Point mutations in a nanobody designed against a bacterial antibiotic biosynthesis monooxygenase

The starting design is a nanobody (VHH) modelled against the helical stretch of a bacterial antibiotic biosynthesis monooxygenase, with CDR3 reaching in toward the enzyme's strands. All structures and outcomes described here are computational predictions, with no experimental test behind them.

Target sequence: MTFWSMLTTKVDADAAASTIDVFVKRRCIEESAETIPGFRHGQLLQSTEDPGVLCVLCSWDDKASYQQWLDSPLRAAQFPDLQGINASDLVTGMFETVHDVAKP

Starting nanobody sequence: EVQLVESGGGLVQPGGSLRLSCAASGYTEIIAIMGWYRQAPGKGREFVAAISRSGSTDYADSVKGRFTISRDNSKNTVYLQMNSLRAEDTAVYYCAAPGREWFAPPYWGQGTQVTVSS

In silico complex, binder last:
């Protein structure tokens, strides 16, 4: 079953667009996808109710694949380009798919 | 709470070598990765090298082949061996432990000056 990582944070609403641009331009999710064999899918999501609430949702083959990313020195290389982001209320979660429905 | 203390900076001639050390103390169990970053005058901080607890490494292209990062887990200490130093390596070098996730704040050391000059 697929393993999921979820990271939710809040930035000022007027900084949301620039935060998204910085994160996407740095290729944060793309580098995880390129370097971790068990990476499956990843999205940066923005709340439609509070534009300052952002969520990074990724799926992995297993928990070990996600741990490989957390332990990757490439993750350290991303931080200088993200320094300008003033994020708060960080909430992290780990999940396994227990029921899966896909529209054919 | 984690504290990082750098040492080993100094003045060196072009082509010379220096070895930086970064000692971590406090609740170091949460540190999976330690790295070196540098900031030249008038520039932002840039990534230099990082090492994981298991010994996996990554280097900025500008230092590959000249710098080597290593780790002594028994001492919670990370080293940066800098060889073939050039003027463009002049900067304040910072040790850091990145936050666990993308938006988590990192732990930073105070920095140590490296000056490469004739």
């Amino acid at each position: 079953m697929t393993f999921w990582s979820m990271l939710t944070t809040k930035v000022d609403a007027d900084a949301a667009a620039s935060t998204i641009d910085v994160f996407v331009k740095r290729r944060c999710i793309e580098e995880s996808a390129e370097t971790i064999p068990g990476f499956r899918h990843g999205q940066l999501l923005q709340s439609t109710e509070d534009p300052g609430v952002l969520c990074v949702l990724c799926s992995w083959d297993d928990k070990a694949s996600y741990q490989q990313w957390l332990d990757s020195p490439l993750r350290a290389a991303q931080f200088p380009d993200l320094q300008g982001i003033n994020a708060s209320d960080l909430v992290t979660g780990m999940f396994e798919t227990v029921h899966d429905v896909a529209k054919p | 709470e984690v504290q990082l203390v750098e040492s080993g900076g100094g003045l060196v001639q072009p082509g010379g070598s220096l070895r930086l050390s970064c000692a971590a103390s406090g609740y170091t169990e949460i540190i999976a990765i330690m790295g070196w970053y540098r900031q030249a005058p008038g520039k932002g901080r840039e990534f230099v090298a990082a090492i994981s607890r298991s010994g996996s490494t990554d280097y900025a292209d500008s230092v590959k082949g000249r710098f080597t990062i290593s780790r002594d887990n028994s001492k919670n200490t990370v080293y940066l061996q800098m060889n073939s130093l050039r003027a463009e390596d002049t900067a304040v070098y910072y040790c850091a432990a990145p936050g666990r996730e993308w938006f988590a704040p990192p732990y930073w050391g105070q920095g140590t000056q490296v000056t490469v000059s004739s």

Residues are numbered sequentially along each chain, not by an antibody scheme. The binder's I33 in CDR1 and A50, S56 and D58 in CDR2 gather around the target's P73, while framework residues Y37, F47 and W108 follow the helix from target A76 to Q83. In CDR3, P98 rests on target A76 and F79, the backbones of G99 and R100 hydrogen-bond to target R75, and W102 and F103 lie among mostly hydrophobic target residues, including L7 and F23. Each variant carries one mutation in the binder and is compared with the reference, the best design up to that point.

A50H, in CDR2, is predicted to be strongly deleterious. The reference alanine lies against the target's P73, whereas the histidine variant yields no reliable binding pose, so its contacts cannot be read. An imidazole ring is probably too bulky for a place so near the helix.

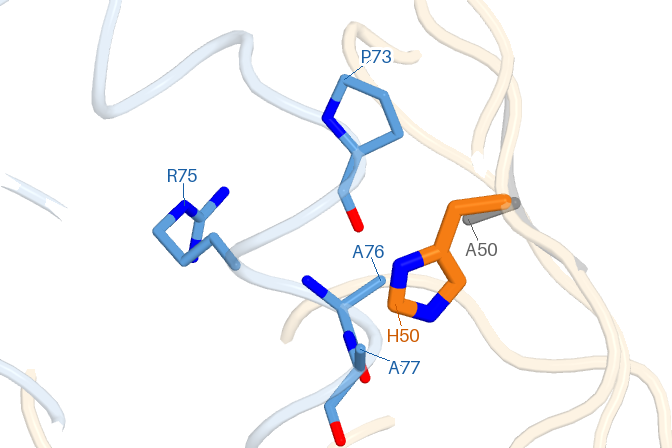
A50H laid onto the reference pose near target P73, R75, A76 and A77, with the old side chain gray, the new one orange and target residues blue. In every panel, a dashed line is a polar contact in that particular model; some don't hold up in repeat predictions, and the text doesn't count them.

I33L, in CDR1, is predicted to improve binding. Isoleucine touches target D71, S72, P73 and R75; leucine keeps the first two and meets A76 in place of the others, while binder D58 loses contact with target L74. Moving the branch away from the backbone may let an equally hydrophobic side chain settle more comfortably, although the contacts alone do not show why. This variant becomes the reference.

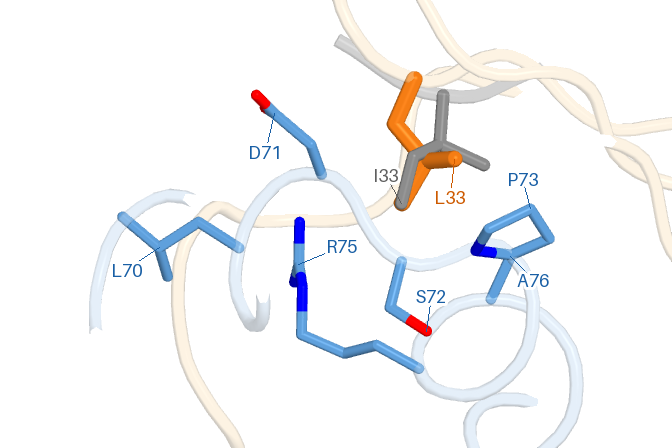
I33L with target L70, D71, S72, P73, R75 and A76.

P98I, in CDR3, is predicted to be beneficial. In the current reference the proline touches only target A76, and isoleucine reaches F79 as well, plausibly giving the aromatic ring a better nonpolar partner. The surroundings also adjust: binder R100 forms a salt bridge with target D71, the backbone hydrogen bond to target R75 passes from R100 to E101, and D58 regains target L74. Meanwhile, binder L33 and E101 lose target A76 and L7, respectively. The gain may owe something to this rearrangement, and the reference now carries both I33L and P98I.

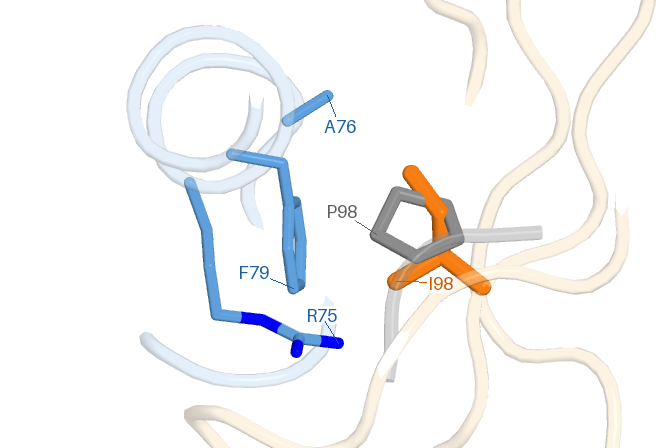
P98I beside target R75, A76 and F79.

L33N is predicted to impair binding severely. In this reference the leucine lies across target D71, S72, P73 and R75, and asparagine trades that packing for a hydrogen bond to the S72 backbone. Since both isoleucine and leucine fare better, nonpolar coverage appears to be worth more here than a polar bond.

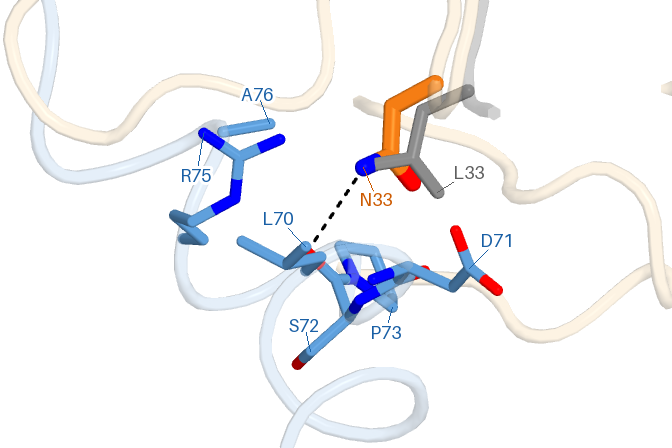
L33N with target L70, D71, S72, P73, R75 and A76.

For S52F, in CDR2, the predicted effect is strongly deleterious. The serine only grazes target D71, and with phenylalanine the complex cannot be modelled with confidence. A large ring may find no room here, which suggests that a lightly engaged residue does not always border free space.

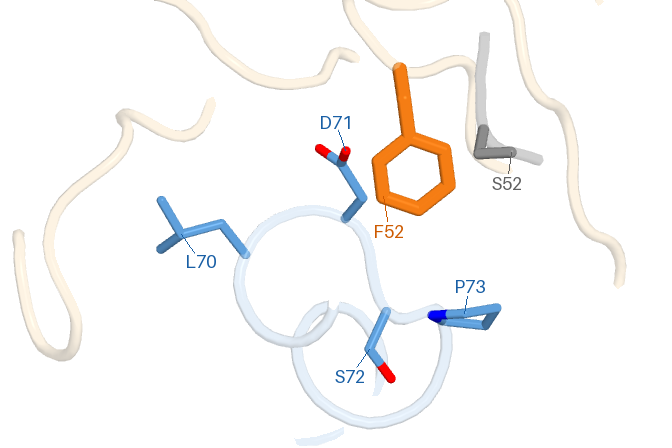
S52F near target L70, D71, S72 and P73.

G99D, in CDR3, is predicted to be neutral. Aspartate keeps the hydrogen bond that glycine makes to target R75, as is reasonable for an interaction made through the backbone. Binder R100 gains contact with target L70 and E101 loses T92, but the added carboxylate finds no partner. The reference retains glycine.

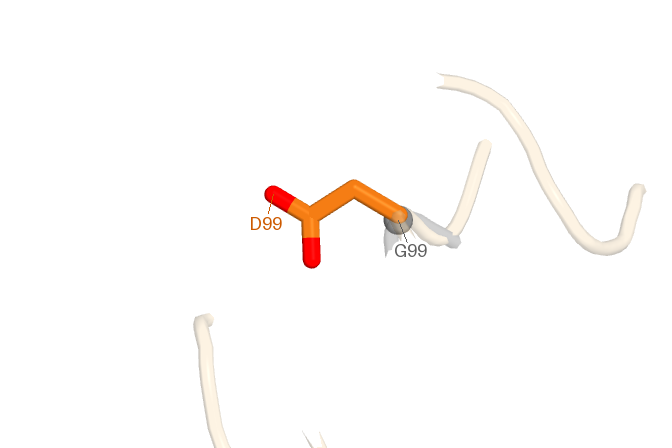
G99D, with no target residue close enough to be drawn.

W102L, in CDR3, is predicted to impair binding greatly. The tryptophan sits among target L7, I29, S32, C58, W69 and R75, hydrogen-bonding to Q78 and, through its backbone, to R75. Leucine touches only target L7 and V56 and makes neither bond, and a new contact between binder R100 and target L70 does not compensate. Hydrophobicity alone seems insufficient in a pocket that accommodates a whole indole ring.

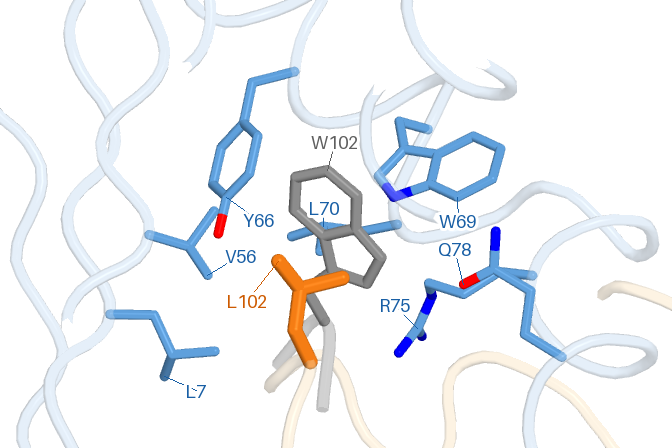
W102L among target L7, V56, Y66, W69, L70, R75 and Q78.

R100N, in CDR3, is predicted to leave binding essentially unchanged. The salt bridge to target D71 gives way to a hydrogen bond with Q67, and binder Y37 gains packing against target A76. Either the new interactions offset the loss or the salt bridge contributes little, as is common for ion pairs exposed to water. Arginine stays in the reference.

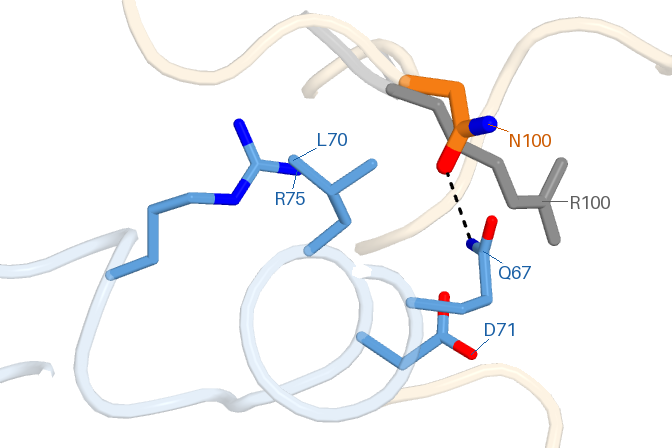
R100N with target Q67, L70, D71 and R75.

W102A is predicted to be highly deleterious. Of the tryptophan's partners, alanine retains only target L7. Its neighbours are affected too: binder E101 loses its backbone hydrogen bond to target R75 and F103 loses target L82, although R100 picks up L70. The tryptophan may therefore both fill the pocket and hold the adjoining loop in place.

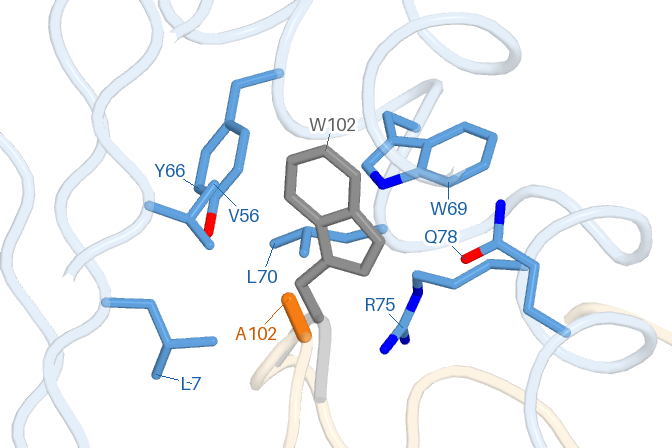
W102A among target L7, V56, Y66, W69, L70, R75 and Q78.

W102Q is predicted to impair binding sharply. Glutamine can donate a hydrogen bond, as the indole does, yet it makes none to target Q78 and touches only L7. Again binder E101 loses its bond to target R75 while R100 gains L70. The common shortcoming of leucine, alanine and glutamine appears to be the lack of a broad aromatic surface that spans the pocket.

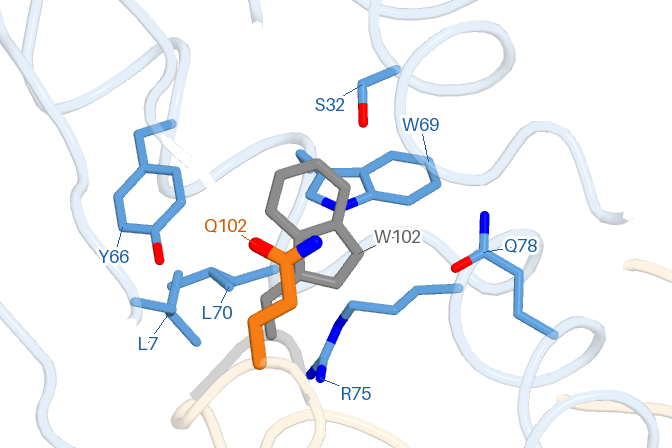
W102Q among target L7, S32, Y66, W69, L70, R75 and Q78.

The CDR3 mutation A104H is predicted to be neutral. Alanine makes only glancing contact with target F79 and L90, while histidine rests properly against L90, a loop residue. There seems to be room for a larger side chain, but the extra contact brings no clear advantage and the mutation is not kept.

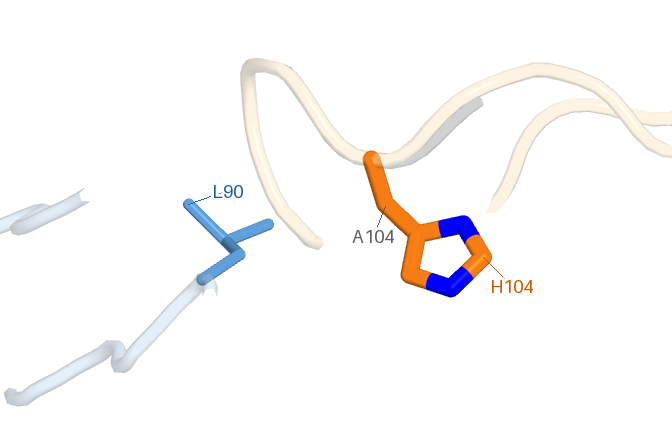
A104H next to target L90.

A50V is predicted to be deleterious, though less so than histidine at the same site. Valine keeps the alanine's contact with target P73 and adds A76. However, binder L33 loses P73 and D58 loses target L74, while R100 gains L70. The extra methyl groups may hold the helix away from the surrounding binder residues. Together with A50H, this points to a tight limit on size.

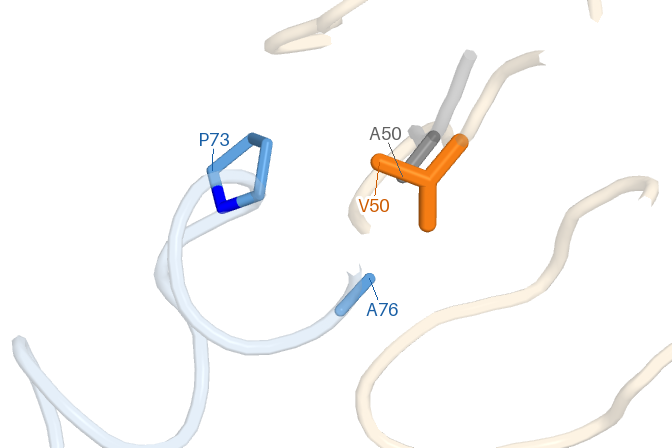
A50V against target P73 and A76.

With T57V, in CDR2, predicted binding is about the same as for the reference. Threonine and valine are alike in shape, and each merely brushes target P73. Exchanging a hydroxyl for a methyl group probably matters little at such a distance, and threonine is retained.

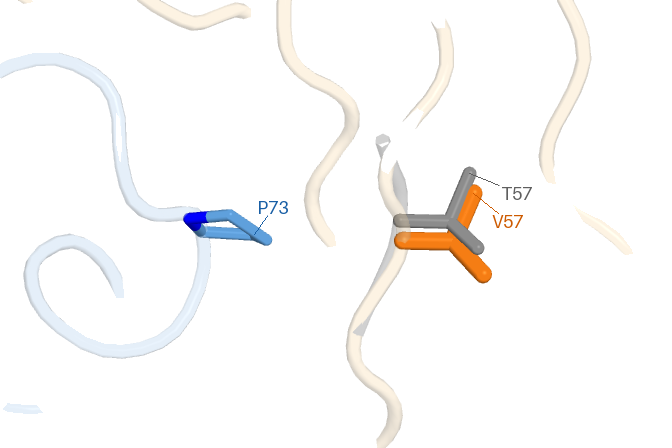
T57V near target P73.

S56T, also in CDR2, is predicted to be neutral. Serine and threonine both lie against target P73, and the additional methyl group reaches no new partner. This side of the proline seems more accommodating than the side facing binder A50. The reference is unchanged.

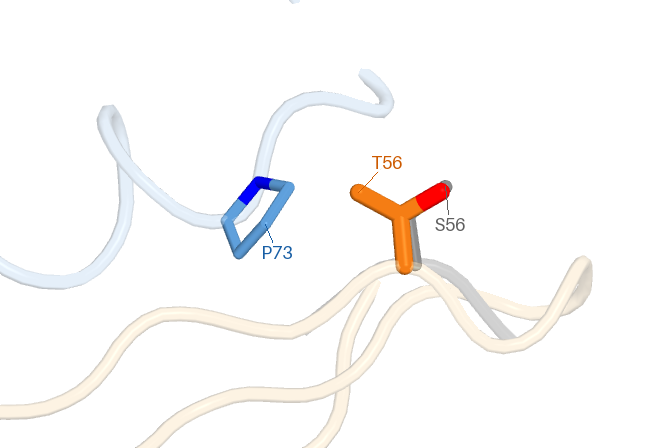
S56T beside target P73.

I98T is predicted to impair binding markedly. The isoleucine's packing against target A76 and F79 disappears, leaving threonine in marginal contact with R75, although binder R100 gains target L70. Threonine shares the β-branch of isoleucine but is shorter and polar. With the result for proline, this suggests that the site rewards a nonpolar side chain long enough to lie well against both target residues.

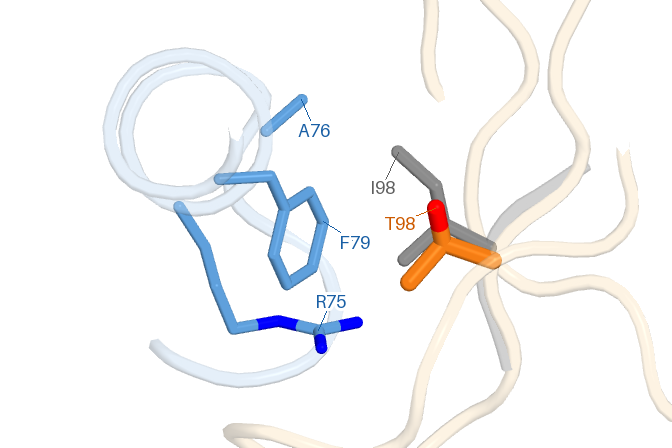
I98T beside target R75, A76 and F79.

D58E, in CDR2, is predicted to have no appreciable effect on binding. Glutamate touches target P73 and L74 just as aspartate does. Neither side chain forms an ion pair with the target, so extending the charge by a methylene presumably has little to offer. Aspartate remains.

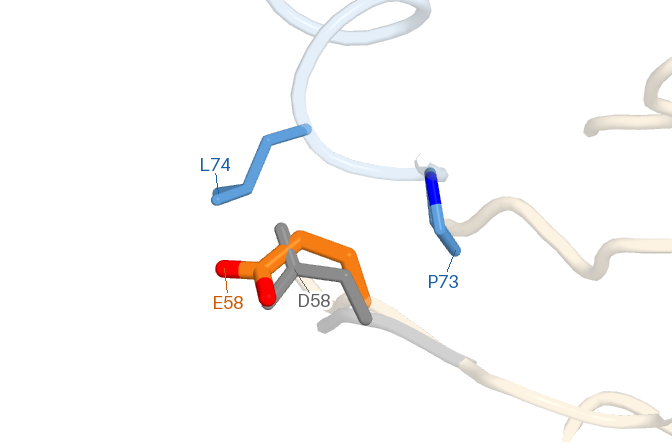
D58E with target P73 and L74.

R100Y is predicted to be neutral. Tyrosine gives up the salt bridge to target D71 and instead lays its ring against Q67 and L70. Arginine, asparagine and tyrosine thus perform comparably through different contacts, implying that no particular interaction is required of this side chain. The mutation is not carried forward.

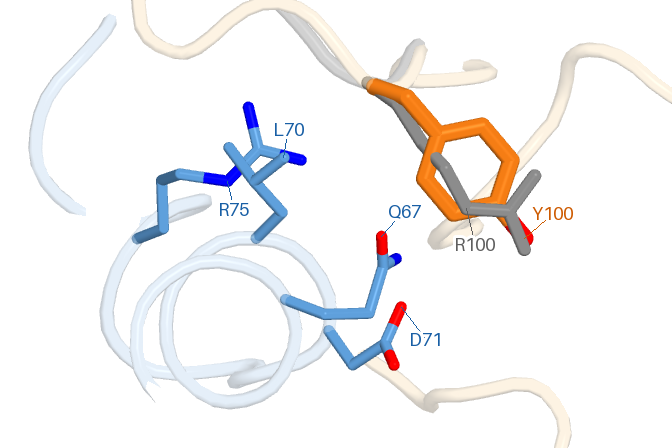
R100Y with target Q67, L70, D71 and R75.

The best design overall combines I33L and P98I. It is predicted to bind much better than the starting nanobody, and its interface is modelled with confidence.

Final nanobody sequence: EVQLVESGGGLVQPGGSLRLSCAASGYTEIIALMGWYRQAPGKGREFVAAISRSGSTDYADSVKGRFTISRDNSKNTVYLQMNSLRAEDTAVYYCAAIGREWFAPPYWGQGTQVTVSS

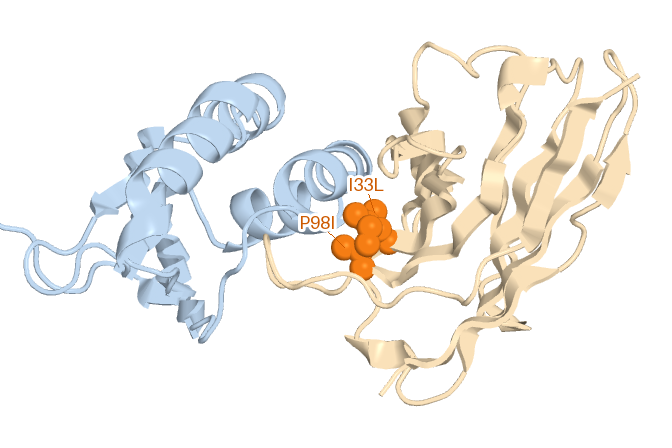
The final complex, with the target pale blue, the binder pale orange and the side chains that differ from the start shown as orange spheres.

Against this target, the predictions favor well-fitted hydrophobic side chains at binder positions 102, 98 and 33. Position 102 needs tryptophan, of the residues tried, to fill the pocket lined by target L7, I29, C58 and W69 and to hydrogen-bond to Q78. Position 98 does best with isoleucine against target A76 and F79, and position 33 with leucine across target D71 to R75. The modelled interface also includes CDR3 backbone hydrogen bonds to target R75, binder F103 against target F23, C28, V56 and L82, and binder Y37 and F47 along the helix, although these three aromatic residues were not varied.

The predictions also favor small residues where CDR2 approaches target D71 and P73, namely alanine at binder position 50 and serine at 52. Positions 56, 57 and 58 tolerate conservative changes, and 99, 100 and 104 more substantial ones, without predicted gain. The changes to avoid are added bulk at 50, a large ring at 52, short polar side chains at 33 or 98, and smaller, nonaromatic replacements for the tryptophan at 102.